A binder at this site has to cover exposed aromatic side chains while also satisfying the polar groups between them, many of which belong to the backbone. Burying a ring is usually favorable, but burying an amide without a hydrogen-bond partner has a cost. The target is a bacterial protein annotated as nuclear protein SET, possibly a single domain of it, and the binder is a nanobody. All structures and outcomes here come from computation, and none has been confirmed by experiment.

Target sequence: MLVVRDTDSKGRGVFAQKDFAKGEVIEKACVIVIPKKQVKLIVQTVLFNYYFNWHGESGAIALGLTSLFNHSYHPNALYVKNFAKRVIEVIAYQDIDAGEEITVNYNGRVDDVSPVWFDVV

Starting nanobody: QVQLVESGGGLVQAGGSLRLSCAASGIFFTFPINAWYRQDPGKQRALVARILFDDTITYDDSVKGRFTISRDNAKNTVHLQMNSLKPEDTAVYYCNAARSRLGDSYWGQGTQVTVSS

A model of the two together, with the target as the first chain:
Amino acid sequence: MLVVRDTDSKGRGVFAQKDFAKGEVIEKACVIVIPKKQVKLIVQTVLFNYYFNWHGESGAIALGLTSLFNHSYHPNALYVKNFAKRVIEVIAYQDIDAGEEITVNYNGRVDDVSPVWFDVV
Amino acid sequence: QVQLVESGGGLVQAGGSLRLSCAASGIFFTFPINAWYRQDPGKQRALVARILFDDTITYDDSVKGRFTISRDNAKNTVHLQMNSLKPEDTAVYYCNAARSRLGDSYWGQGTQVTVSS
């Protein structure tokens, strides 16, 4: 249902292989919770670019494709965290056609226009 | 609850200096991403300077050579040394901190910097 492709900007993106209706769950990713004492270790690795904030001062690594969605200030999807079940759901924020890139707002809210602190691509 | 508190703003004549400070409380580890932003009336907040856990620093082109970002991990503080100030540096300056690339960031309430001719 999803495919990872290189984009023209040389970064990877996640693309829909089917239509998704608004409100449809695109992916339900289990997470590996990173205890707070270990967060300082992973921020010194490539995982700094892929981990999520989690409950308290802990972090999480999402399994599957959930960490690979690109940022957009005009996203077509959003993340929903379930701390008790240790999952992140990627949910269509609007209808998504097959072949479209799926994007999320890295600030966590679809309408958050706060600057992202990274200057990737 | 995490709180960021800015200090050191104020009124200064052109050519002068100010040192902004940002103290973080309510957290047990040092933020790996720290930054200063400015906001002009009617505009979105714009990056002024950012420092990462590995001391990688980014400056806006307009402040390079005049401003210096630094941090003191022992005190959990971040500073912006502002030298050779110009009237166009007048803005509200916000301290910003984040734990990761993906997720919430924290903002201070802002401190006014005013540079007179």

Numbering runs sequentially along each chain, with no antibody scheme. At the start, the nanobody's CDR3 loop lies against target Tyr50, Tyr51, Phe52, Asn53 and Tyr106. CDR1 and CDR2 cover target Phe48 and Trp117, and the framework meets target Pro115. Every edit is to the nanobody, and each variant is compared with the parent, meaning the best design up to that point.

Ala98→Leu + Gly103→Glu ranks worse. In the parent's CDR3, Ala98 grazes target Trp117 and Gly103 forms a backbone-to-backbone hydrogen bond with target Tyr106. Both edits add bulk close to the target, but the model cannot place this variant reliably, and neither can be singled out.

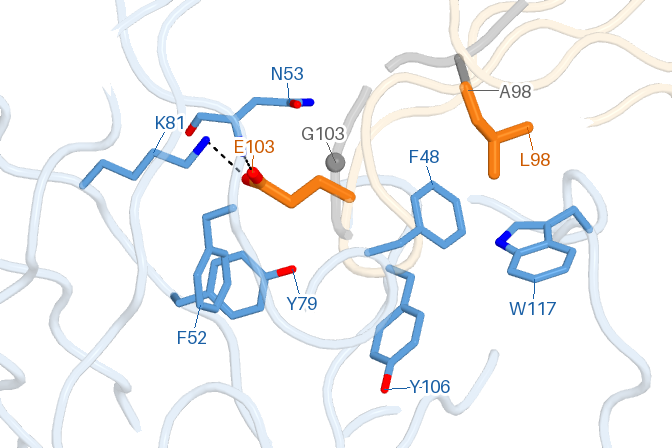
Gly103→Glu and Ala98→Leu near target Tyr106 and Trp117, with old side chains gray, new ones orange and target residues blue. Here and below, any dashes link polar atoms that lie close in one sampled model; the text goes by what most predictions agree on, which may be fewer bonds.

Gly103→Ser has a negative predicted effect. The glycine's backbone bond to target Tyr106 gives way to an uncertain binding mode. Serine may restrict the loop without gaining a useful partner in return, though there are no dependable contacts to check that against.

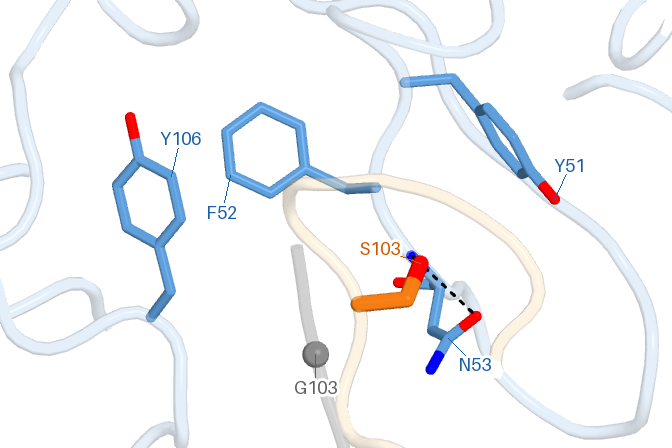
Gly103→Ser beside target Asn53 and Tyr106.

Arg99→Thr + Arg101→Tyr is less likely to bind, by the model. Both CDR3 arginines are busy in the parent. Arg99 hydrogen-bonds to the backbone of target Gly56, Glu57 and Ser58, while Arg101 lies against target Asn49, Tyr106, Trp117 and Phe118. No trustworthy complex emerges, perhaps because the replacements lack arginine's combination of reach and hydrogen-bond donors.

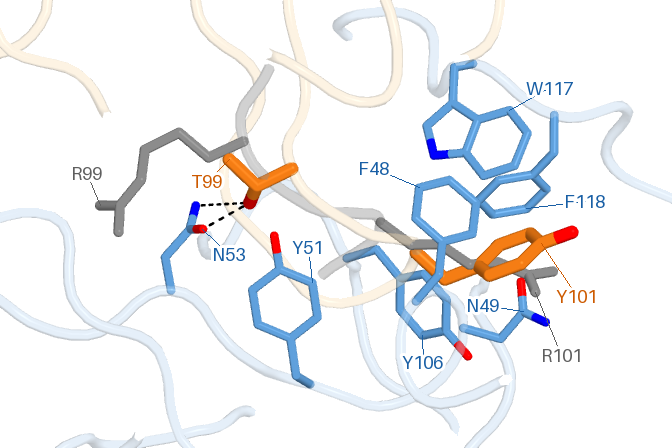
Arg101→Tyr and Arg99→Thr among target Asn49, Tyr51, Asn53 and Trp117.

Phe29→Leu + Ile33→Val + Leu102→Tyr ranks far better. In CDR1, position 29 gives up its contact with target Glu57, and Val33 meets target Phe48 and Trp117 just as isoleucine did. In CDR3, Tyr102 keeps leucine's contacts with target Tyr50, Phe52 and Tyr106, extends to Ser67 and Tyr79, and hydrogen-bonds to Tyr106 and the backbones of Ser67 and Asn53. Gly103 also gains a backbone bond to target Tyr79.

A ring with a polar tip plausibly suits this aromatic pocket with exposed backbone, although the tyrosine's share of the gain is not isolated. All three edits go into the new parent.

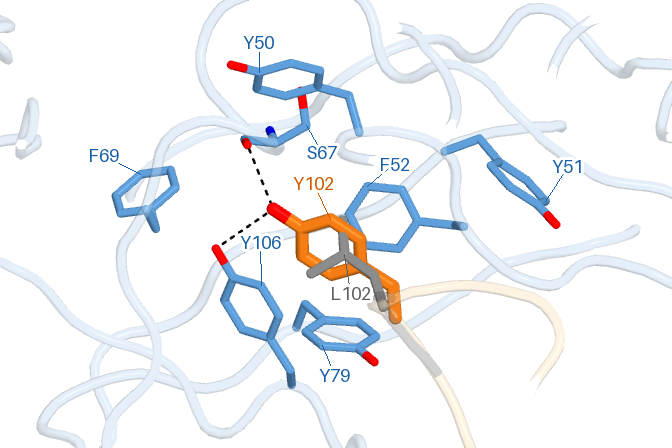
Leu102→Tyr among target Tyr50, Phe52, Ser67, Tyr79 and Tyr106.

Ile27→Tyr + Leu52→Ser + Gly103→Phe is predicted to be strongly deleterious. The parent has Ile27 (CDR1) against target Glu57, Leu52 (CDR2) against target Trp117, and Gly103 bonded to target Tyr79 and Tyr106. The variant has no dependable placement. Lost hydrophobic cover at 52 or crowding by either new ring could be responsible.

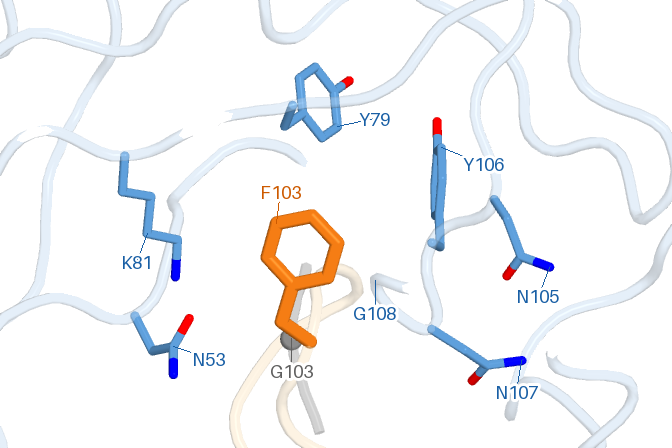
Gly103→Phe near target Tyr79, Lys81 and Tyr106.

Gly103→Ile has a large negative predicted effect, and the model no longer settles on a complex. A branched, nonpolar side chain may disturb the backbone bonds to target Tyr79 and Tyr106 while offering nothing to the polar groups nearby.

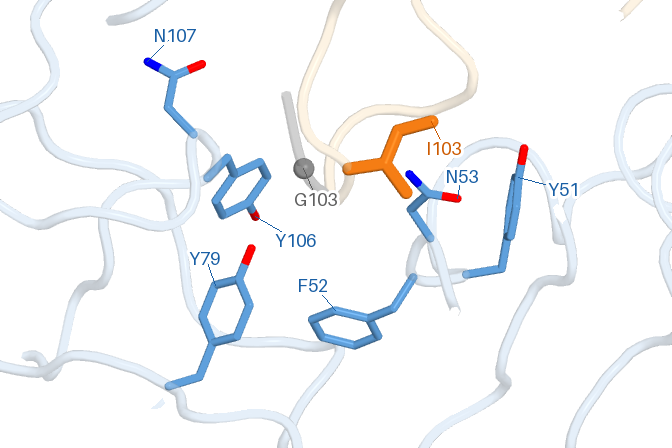
Gly103→Ile near target Asn53, Tyr79 and Tyr106.

Phe28→Met + Ala98→Gly + Arg99→Ser ranks far worse. The edits remove a CDR1 ring from target Glu57, a methyl group from target Trp117, and the arginine that reaches the target's Gly56 to Ser58 backbone. The resulting structure is too uncertain to read. Shortening Arg99 is again a suspect, but it comes with other changes.

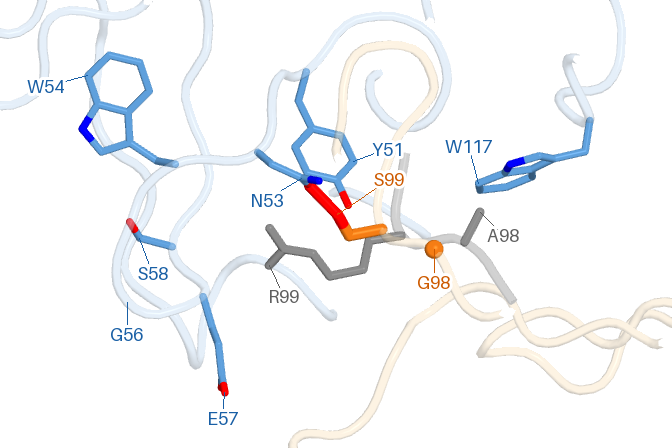
Arg99→Ser and Ala98→Gly near target Gly56, Glu57, Ser58 and Trp117.

Tyr102→Arg + Gly103→Asp + Ser105→Gly is predicted to be neutral. Arg102 occupies the tyrosine's pocket and hydrogen-bonds to the backbone of target Tyr50 and Ser67. Asp103 keeps the backbone bond to target Tyr106 and forms a salt bridge with target Lys81. Both positions lose contact with target Tyr79, however, and position 105 has no consistent partner before or after. Gains and losses may cancel, and the parent stays.

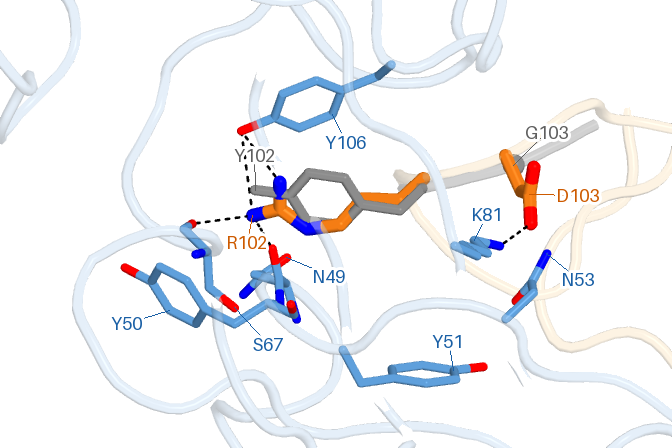
Tyr102→Arg and Gly103→Asp with target Tyr50, Ser67, Lys81 and Tyr106.

Ser100→Tyr is much less likely to bind, by the model. This CDR3 serine sits against target Tyr51, hydrogen-bonds to target Asn53 and uses its backbone to bond with target Trp117. The variant cannot be positioned with confidence, which suggests the space is too tight for a ring.

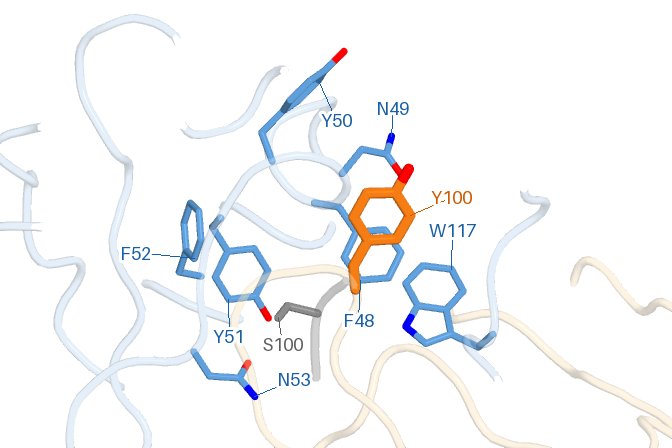
Ser100→Tyr laid onto the parent's pose, near target Tyr51, Asn53 and Trp117.

Gly103→Asp alone has a positive predicted effect. The backbone bonds to target Tyr79 and Tyr106 survive, and the carboxylate adds a hydrogen bond to Tyr79 and a salt bridge with target Lys81. A short acid apparently repays the loss of glycine's flexibility in a way serine and isoleucine do not. Glutamate has the same charge, but it is longer and appeared only with Ala98→Leu, before Tyr102 was present. Asp103 is carried forward.

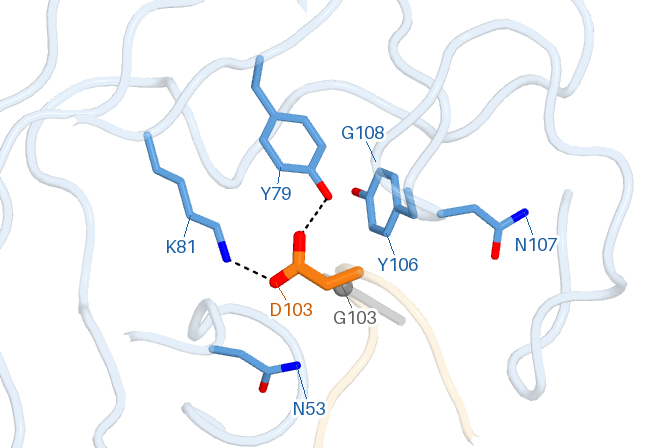
Gly103→Asp with target Tyr79, Lys81 and Tyr106.

Val33→Pro ranks far worse. Valine touches both target Phe48 and Trp117, whereas the proline variant yields no credible complex. Proline removes a backbone NH and restricts the chain, so it may distort the end of CDR1.

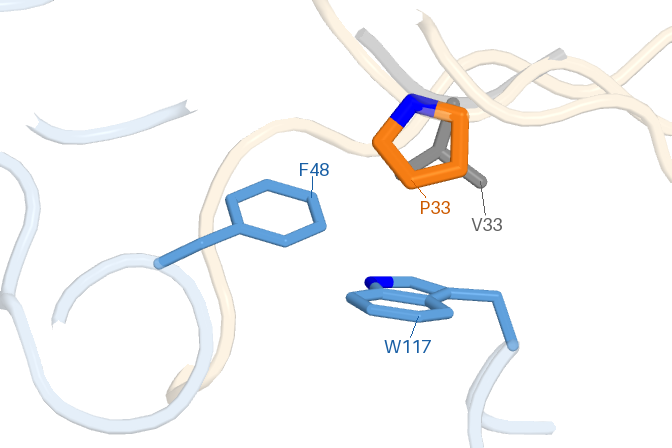
Val33→Pro laid onto the parent's pose, beside target Phe48 and Trp117.

Val33→Leu + Tyr102→Val is predicted to be highly deleterious, and its binding mode is unresolved. Valine at 102 is probably too short to fill the pocket and has no hydroxyl for the target's Ser67 backbone. Leucine at 33 also changes the shape presented to target Phe48 and Trp117, so the cost may be shared.

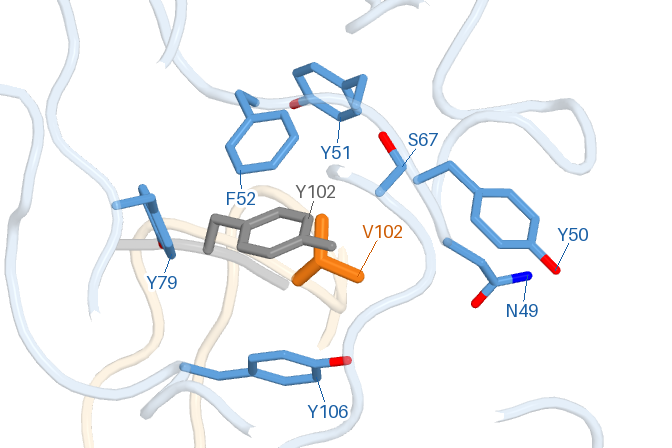
Tyr102→Val among target Tyr50, Phe52, Ser67 and Tyr106.

Arg50→Pro + Asp104→Pro ranks better. In CDR2, Pro50 stays against target Trp117 but gives up arginine's hydrogen bond to that residue's backbone. In CDR3, Asp104 had a salt bridge with target Arg109 but also sat near the like charge of target Asp112. Pro104 has neither and rests against target Asn107.

Nanobody Leu47 now reaches target Trp117, while Ser100 loses its backbone bond there. Relieved repulsion, a stiffer loop or better nonpolar cover could each explain the gain. Both prolines join the parent.

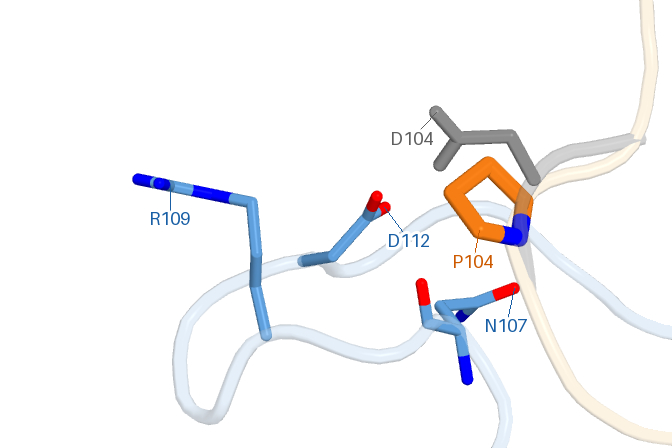
Asp104→Pro near target Asn107, Arg109 and Asp112.

Val33→Met + Phe53→Asp + Arg101→His has a strongly negative predicted effect. In the parent, Val33 meets target Phe48 and Trp117, Phe53 (CDR2) meets target Gln44, and Arg101 hydrogen-bonds to target Asn49 while lying among the aromatic rings. With all three altered, the model finds no convincing arrangement, and the cause cannot be assigned.

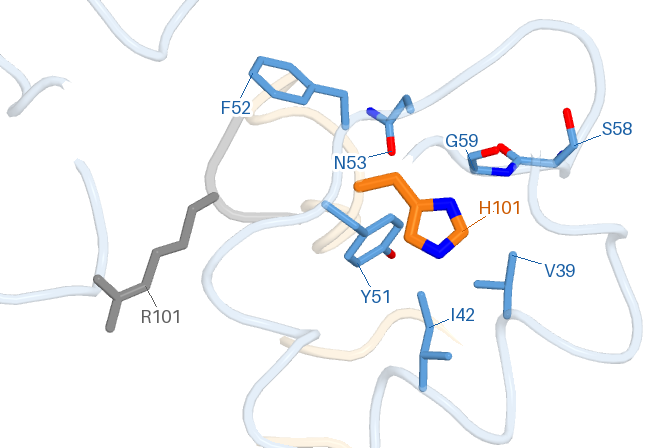
Arg101→His laid onto the parent's pose, with target Tyr51, Phe52 and Asn53.

Pro32→Ile is less likely to bind, by the model. The CDR1 proline nestles against target Val43 and Phe48, but isoleucine makes no lasting contact. Nanobody Phe31 picks up target Gln44, while Phe28 leaves target Glu57 and Arg99 loses its bonds to the target's Glu57 and Ser58 backbone. Proline seems to shape the loop as well as touch the target.

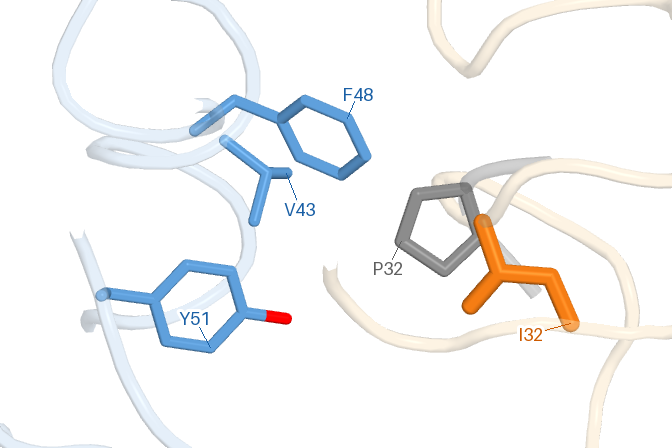
Pro32→Ile near target Val43, Phe48 and Tyr51.

Ala98→Ile ranks much worse. Isoleucine still touches target Trp117, but nanobody Leu47 and Arg101 lose that ring, and Arg45 loses target Pro115. The larger side chain appears to act as a wedge, keeping its own contact at the expense of its neighbors.

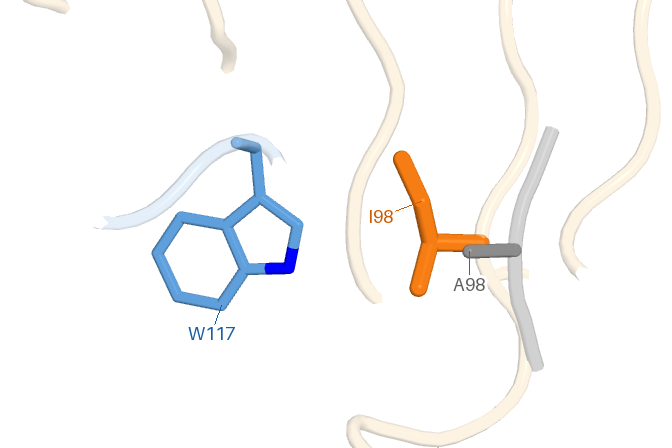
Ala98→Ile beside target Trp117.

Leu52→Ile + Ser100→Glu + Tyr102→Phe is predicted to be severely deleterious, with no reliable structure to inspect. Leu52 only brushes target Trp117 in the parent. Glutamate brings bulk and charge to the serine's place against target Tyr51, and phenylalanine lacks the hydroxyl that bonds to the target's Ser67 backbone. Either is a plausible cause, but they are not separated.

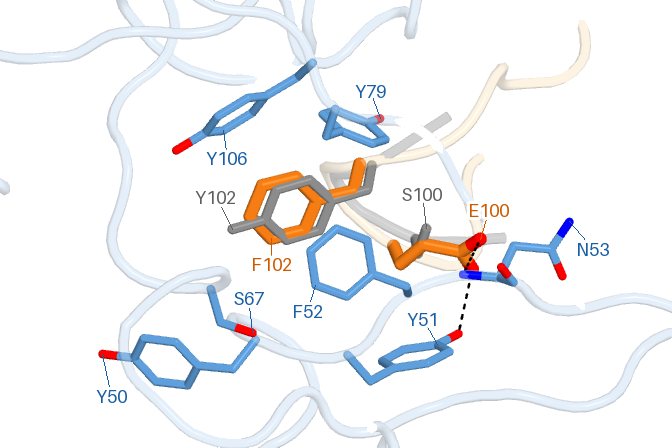
Tyr102→Phe and Ser100→Glu near target Tyr51, Asn53 and Ser67.

Tyr102→Arg alone ranks about the same. Arginine keeps contact with target Tyr50, Phe52 and Tyr106 and hydrogen-bonds to the backbone of target Asn49, Ser67 and Phe69. Meanwhile, Asp103 loses its hydrogen bonds to target Tyr79 and Tyr106. The pocket seems to accept either long, polar-tipped residue, and the parent keeps tyrosine.

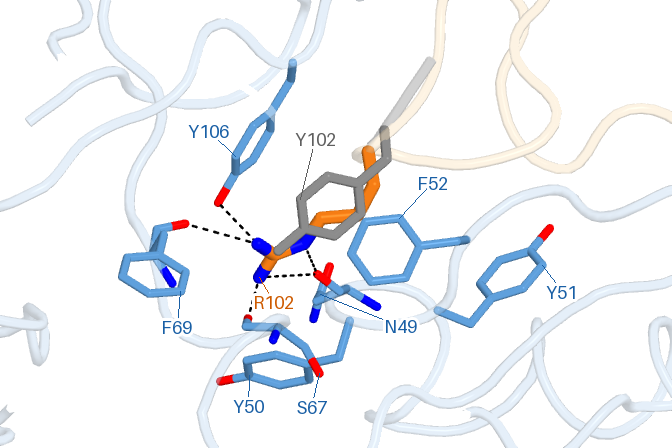
Tyr102→Arg among target Asn49, Tyr50, Ser67, Phe69 and Tyr106.

The best design overall carries Phe29→Leu + Ile33→Val + Arg50→Pro + Leu102→Tyr + Gly103→Asp + Asp104→Pro. It ranks far better than the start, and its interface is modelled with confidence.

Final nanobody: QVQLVESGGGLVQAGGSLRLSCAASGIFLTFPVNAWYRQDPGKQRALVAPILFDDTITYDDSVKGRFTISRDNAKNTVHLQMNSLKPEDTAVYYCNAARSRYDPSYWGQGTQVTVSS

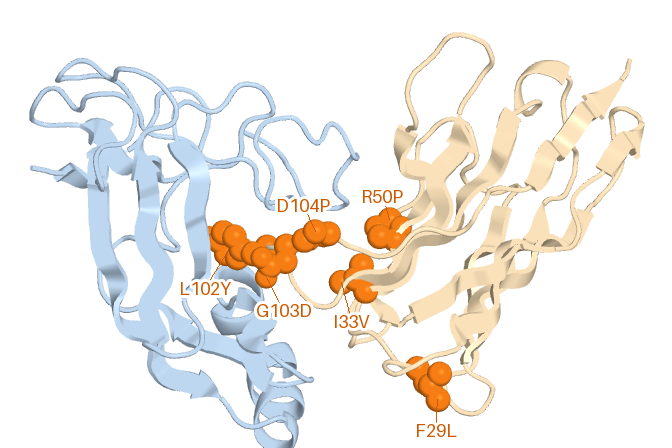
The whole final complex, with the target pale blue, the nanobody pale orange and side chains that differ from the start as orange spheres.

For this target, the predictions favor an interface centered on CDR3. Nanobody position 102 does best with a large side chain, tyrosine or arginine, that can lie among target Tyr50, Phe52 and Tyr106 and donate a hydrogen bond to the Ser67 backbone. At 103 they favor aspartate, which pairs with target Lys81 and bonds to Tyr79 and Asn53. Arg99 and Arg101 look worth keeping for their reach, though neither was changed alone.

Around target Phe48 and Trp117, the favored nanobody residues are compact and nonpolar: Pro32, Val33 and Ala98, with framework Tyr37, Arg45 and Trp107 covering target Pro115. Prolines at 50 and 104 are supported as a pair. The predictions argue against extra bulk at 98 or 100, serine or large hydrophobic residues at 103, proline at 33, and trading Pro32 for isoleucine.